# A nanobody against nucleoside 2-deoxyribosyltransferase

The starting design is a 121-residue nanobody that sits against a patch of loops and helices on a nucleoside 2-deoxyribosyltransferase from Pseudomonadota. All structures and binding outcomes here are computed predictions, with no experimental measurement behind them.

Target sequence: MRRIYLAGPMTGLPQLNFPAFHAEAARLRALGYDVVNPAELNPNPNTSWQTCMRVDIRELVTCDAVAMLPGWTSSHGATLEHACAVQCGMEVVLASNILSPRQELGAERAEVCHA

Starting nanobody: QVQLQESGGGLVQAGGSLRLSCAASGRPISRYIMGWYRQAPGKERELVATIFTNGATLYADSVRGRFTIARDNAKNTVYLQMNSLNPEDTAVYYCNALDPNAPRGDPNDYWGQGTQVTVSS

Computed backbone of the complex, before any changes:
């Protein structure tokens, strides 16, 4: 996987959970991955959920993998993105399981997220 | 502002069925993405079923094929039909309404008080 979309809860959380998204994006980028961060795609809290979802889905389908942040199973948006990724044949992983640098050969790969 | 009231929870034996209801007041449910969540003791709350404003549905893998979400706009009510229940389905079940057109930074989702479902072996 080279290009990773971050999926996780935002609705109802402090600061729309942007700090968690930005922190994980920084961590994965330091490992060499190309990260699509929805908090960067849709930074304006005045944008509606539906408008953000349209932008998010457009970018999601350009990625090789979706990395699921903690709490994703409690989010309408993240569970929709997860279902989309599965049905589109994308790699699905827990973000916390991505520990190896990009393009590392012979290293352990992130495990597929189990539902 | 929409207000949500769940009912229909209770004790049921494994293999049994229950139907939960979520009666809404104040606003039409047709304006919202409606969801059923559950939270078991010591676990995170999880979304188990969604019905979107256009009627499309989405289910958690753990309940797919056993649970069905449906809505009745005339009664302003959303239902969760739960079949083939097992002890792992034991949880408090919550109804949620998400306004997809409200700004994300504003309050845009609303919760019921929850109803207990207990599945005995």

Numbering runs sequentially along each chain and follows no antibody scheme. The binder's CDR3 lies along the target loop from N42 to S48 and beside the helical W49, making hydrogen bonds with the target's backbone. Next door, the target's H76 is surrounded by binder residues I33, Y37, L47, T50, N96 and L98. Further along that helix, the target's L80 and A83 meet CDR2.

Each variant is compared with its parent, the best design up to that point.

## R104->G

With R104->G in place, the binder is predicted to bind the target far worse. In the parent, this CDR3 arginine lies against the target's L16, W49 and C52 and hydrogen bonds to the backbone of N42 and N44, while its own backbone pairs with P45 and T47. With glycine, the complex cannot be modelled with confidence. Losing both a long nonpolar stem and a hydrogen-bonding tip probably removes an anchor.

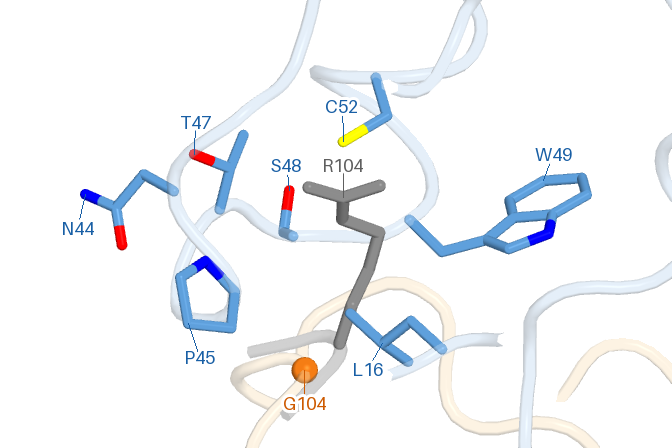
R104->G, with the old side chain in gray, the new residue in orange and target residues, including L16, N44, W49 and C52, in blue. Throughout, dashed lines are the polar contacts of just the one model drawn; some don't hold up in repeat predictions, and the text doesn't count them.

## I33->K + P103->E

I33->K + P103->E versus the parent: a large predicted advantage to the parent. I33 in CDR1 rests on the target's W49 and H76, and P103 in CDR3 touches the target's N46. The variant has no reliable placement on the target. A charge in an aromatic patch could be costly, as could the loss of a proline that stiffens the loop, but the two effects cannot be separated.

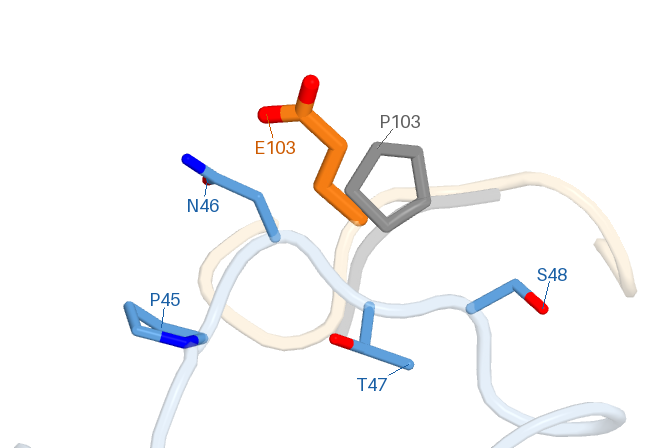
P103->E beside target residues P45, N46, T47 and S48.

## G105->L

G105->L is expected to make the binder less potent at binding than the parent. The CDR3 glycine forms a backbone hydrogen bond with the target's P45. Leucine keeps that bond and adds side-chain contact with the same proline, so the contacts alone do not explain the loss. The loop may need a backbone shape that glycine adopts more easily.

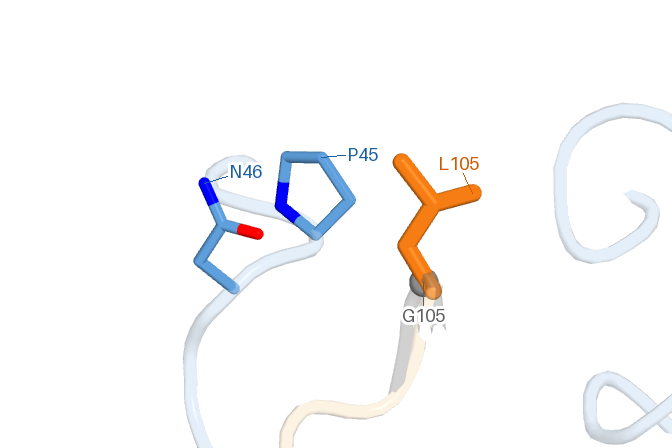
G105->L with target residues P45 and N46.

## G35->T

Introducing G35->T lowers predicted binding. At this CDR1 position, glycine and threonine both only graze the target's H76. Elsewhere, binder A102 gains a backbone hydrogen bond to the target's W49, but binder L47 loses contact with H76 and L58 comes away from L80 and A83. The branched side chain may disturb how the binder seats on that helix.

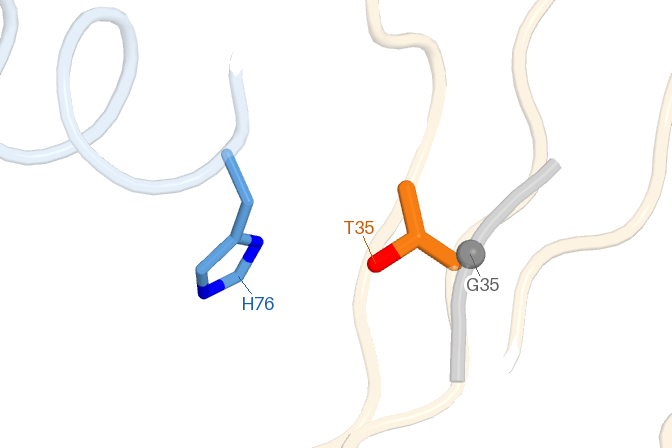
G35->T next to the target's H76.

## D109->P

Carrying D109->P, the binder is modelled as binding worse. The CDR3 aspartate sits against the target's T11, whereas proline only brushes T11 and G12. Binder Y37, R45 and A102 pick up hydrogen bonds, but R104 loses its contact with the target's W49. Proline's constrained backbone may reshape CDR3 at the expense of that arginine.

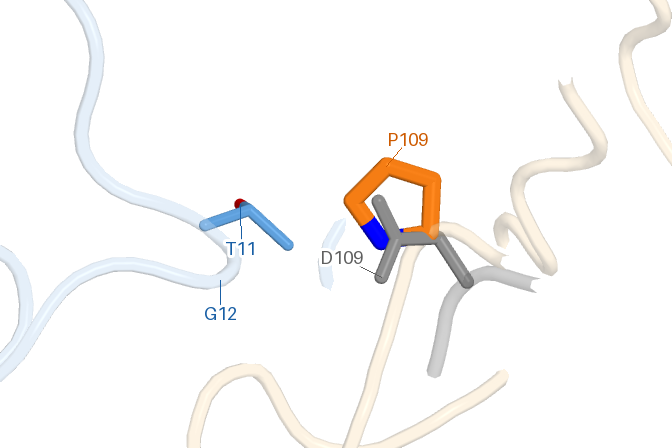
D109->P with target residues T11 and G12.

## F52->L + L98->I

F52->L + L98->I against the parent: predicted binding strongly favors the parent. In CDR2, F52 lies on the target's L80, while its replacement only skims H76. In CDR3, L98 spans the target's W49 and H76, and isoleucine retains only H76. Binder Y37 also loses its hold on the H76 side chain, and L58 leaves A83. Both mutations stay hydrophobic, so shape and reach probably matter, though this variant cannot apportion the loss.

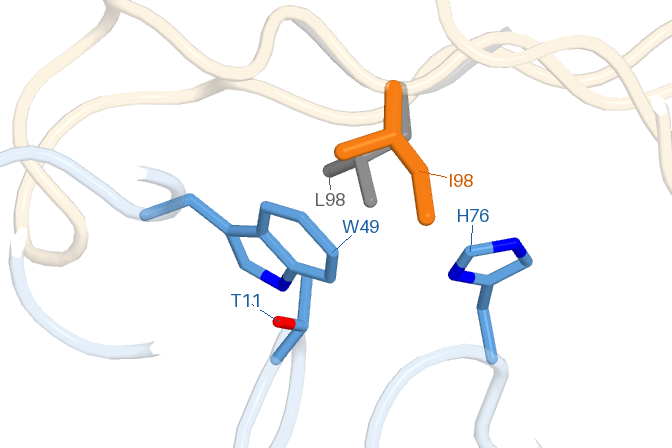
L98->I among target residues T11, W49 and H76.

## N96->R + P103->A

N96->R + P103->A is predicted to render the binder less potent at binding. At the base of CDR3, N96 hydrogen bonds to the target's H76. Arginine instead leans on that histidine and bonds to the backbone of S74. Alanine at binder position 103 keeps the proline's contact with the target's N46. Despite new hydrogen bonds from the framework, binder L47 and L58 lose contact with H76 and A83, respectively. Crowding at the histidine or a looser loop could be responsible.

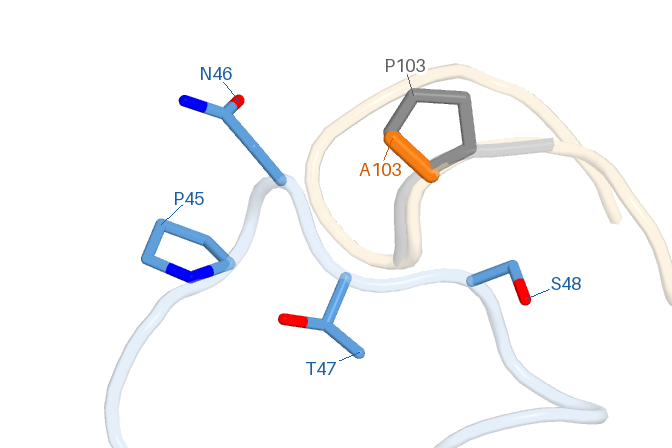
P103->A alongside target residues P45 to S48.

## R31->S + D106->G

Introducing R31->S + D106->G raises predicted binding, and this variant becomes the parent. Neither position 31 in CDR1 nor position 106 in CDR3 makes lasting contact with the target, before or after. The visible change is that binder R104 now also touches the target's S48. The benefit is presumably indirect, perhaps through loop shape or the removal of charges, and neither mutation can be credited alone.

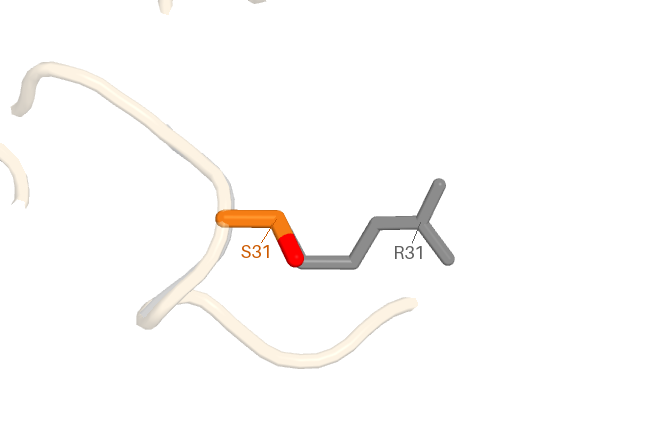
R31->S, with no target residue near enough to be drawn.

## N96->P + A102->W

With N96->P + A102->W, the binder is expected to bind far worse. In the parent, N96 bonds to the target's H76, and A102 in CDR3 lightly touches T47, S48 and W49. The variant yields no trustworthy model of the complex. Proline cannot supply the asparagine's hydrogen bond, and tryptophan may be too bulky beside the target loop. Either or both could be the cause.

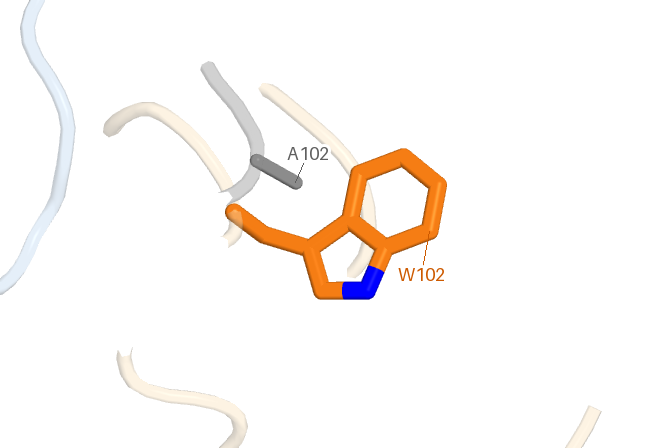
A102->W, shown without target residues because none is close enough.

## G35->N + G105->M

G35->N + G105->M versus the parent: the computed advantage goes to the parent by a wide margin. The binder's new N35 hydrogen bonds to the target's H76, but binder Y37 and N96 lose their bonds to that side chain. M105 keeps the backbone bond to the target's P45 and adds contact with P45 and L16, while binder R104 leaves S48. New framework bonds to the target's backbone do not compensate. The individual costs are unknown, but the result agrees with the earlier single mutations of both glycines.

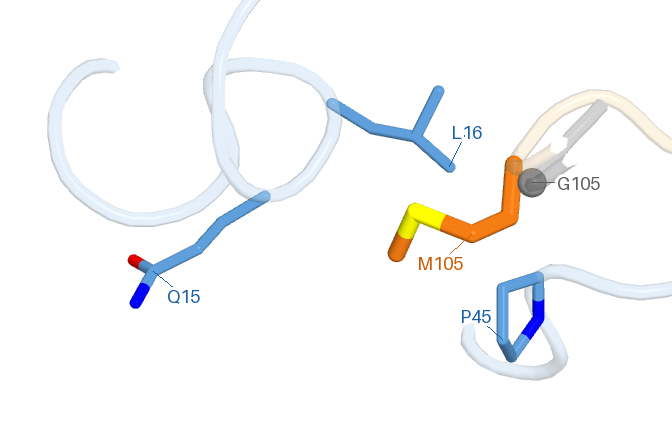
G105->M near target residues Q15, L16 and P45.

## F52->L

F52->L on its own is predicted to leave the binder much less potent at binding. The phenylalanine rests on the target's L80, whereas leucine finds no stable partner, and binder L58 again loses A83. Small gains elsewhere, including binder P100 against the target's Q50, do not make up for it. The aromatic ring appears to provide reach that leucine lacks. This mutation could account for much of the loss with F52->L + L98->I, leaving the effect of L98->I unresolved.

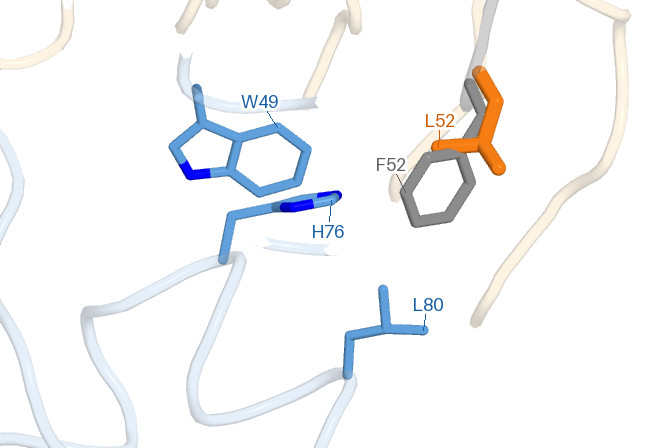
F52->L with target residues W49, H76 and L80.

## L58->Y

Introducing L58->Y reduces expected binding. The CDR2 leucine covers the target's L80 and A83. Tyrosine keeps A83 but trades L80 for T79, and binder F52 loses L80 as well. The larger ring seems to spoil the joint fit of the two CDR2 residues, leaving a hydrophobic spot on the helix without either partner.

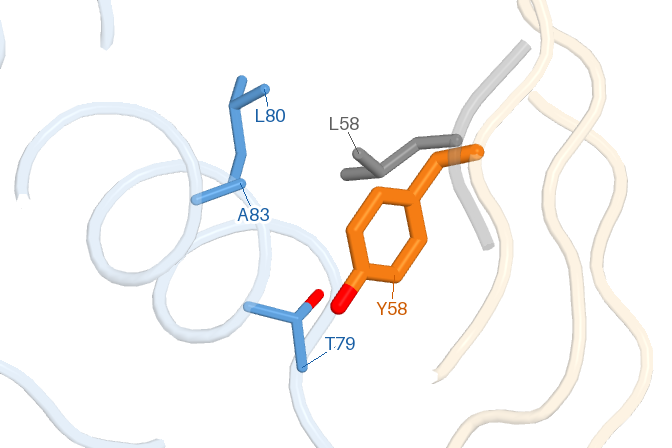
L58->Y over target residues T79, L80 and A83.

## N108->H

With N108->H in place, the binder is predicted to bind worse. This CDR3 asparagine makes only glancing contact with the target's T11 and W49. Histidine sits against T11 and hydrogen bonds to it, so the contacts give no clear reason for the decline. One possibility is that the bond does not repay the cost of shielding a polar ring from water.

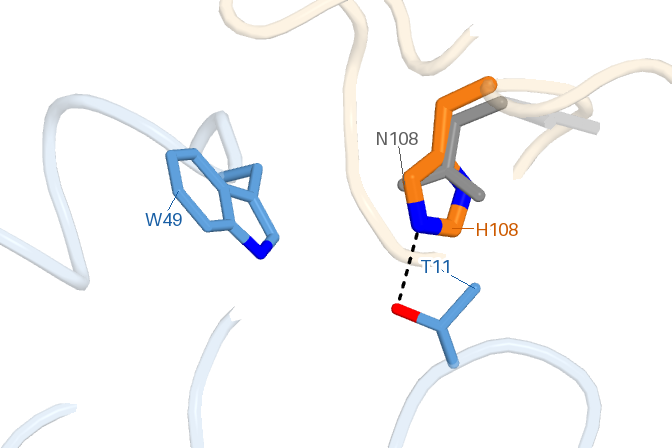
N108->H with target residues T11 and W49.

## R104->T

R104->T against the parent: a large advantage to the parent in predicted binding. Threonine preserves the backbone pairing with the target's P45 and T47, adds side-chain hydrogen bonds to their backbone and still touches W49. It loses the arginine's contacts with L16, S48 and C52 and the bonds to N42 and N44. Together with the glycine variant, this suggests that the site needs arginine's length and polar tip.

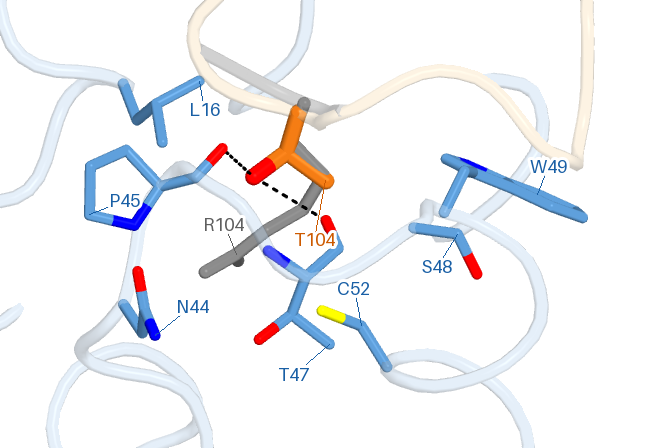
R104->T among target residues including L16, N44, P45, T47, W49 and C52.

## N108->I

N108->I is expected to make the binder more potent at binding, and it is carried forward in the new parent. Isoleucine fits against both T11 and W49 of the target, which asparagine hardly reaches. A nonpolar side chain probably suits the threonine methyl group and tryptophan ring better than asparagine or histidine does. Binder R104 gives up S48, and A102 gains a backbone bond to W49, although that bond also appears in several variants predicted to be weaker.

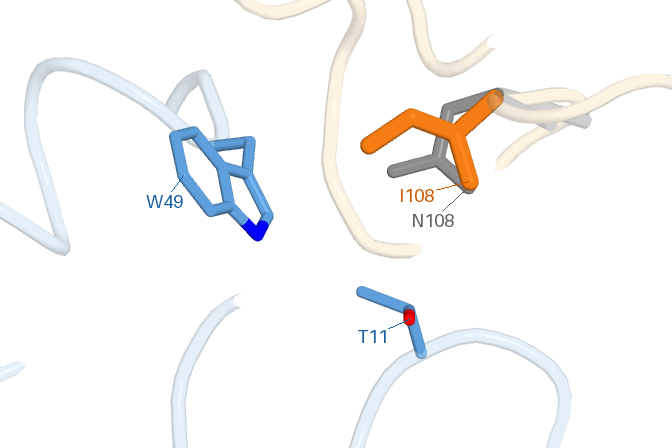
N108->I with target residues T11 and W49.

## D109->E

Introducing D109->E strengthens predicted binding, and the mutation is kept. In this parent, the CDR3 aspartate no longer makes consistent contact with the target. Glutamate hydrogen bonds to the target's T11, probably because it carries the same charge on a longer side chain, without the backbone constraint of proline. The gain comes despite binder Y37 losing its hydrogen bond to the target's H76.

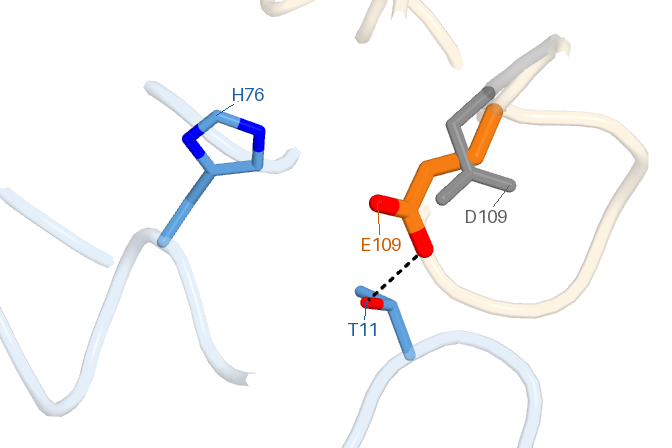
D109->E with target residues T11 and H76.

## The resulting design and what the target favors

The best design carries R31->S + D106->G + N108->I + D109->E. It is predicted to bind far better than the starting nanobody, with a confidently modelled interface.

Final nanobody: QVQLQESGGGLVQAGGSLRLSCAASGRPISSYIMGWYRQAPGKERELVATIFTNGATLYADSVRGRFTIARDNAKNTVYLQMNSLNPEDTAVYYCNALDPNAPRGGPIEYWGQGTQVTVSS

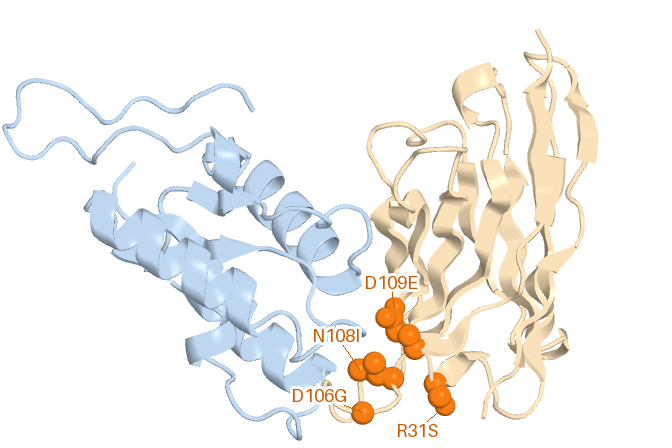
The whole final complex, with the target in pale blue, the binder in pale orange and side chains that differ from the start as orange spheres.

The predictions favor a CDR3 anchored by arginine at binder position 104, reaching the target's L16, W49 and C52 and the backbone of N42 and N44. Near the target's T11, they favor nonpolar isoleucine at binder position 108, which also meets W49, and glutamate at 109 for a hydrogen bond.

On the target helix, the preferred cover for L80 and A83 is binder F52 with L58. Binder I33 and L98 stay against W49, and N96 keeps its bond to H76, though these were changed only alongside other mutations. Serine at 31 and glycine at 106 are supported as a pair.

The predictions argue against shortening R104, swapping F52 for leucine, enlarging L58 to tyrosine, placing histidine at 108 or proline at 109, and adding side chains to the glycines at 35 and 105. An extra contact is often not enough: this target appears to reward additions that leave the arginine anchor and the fit along the helix intact.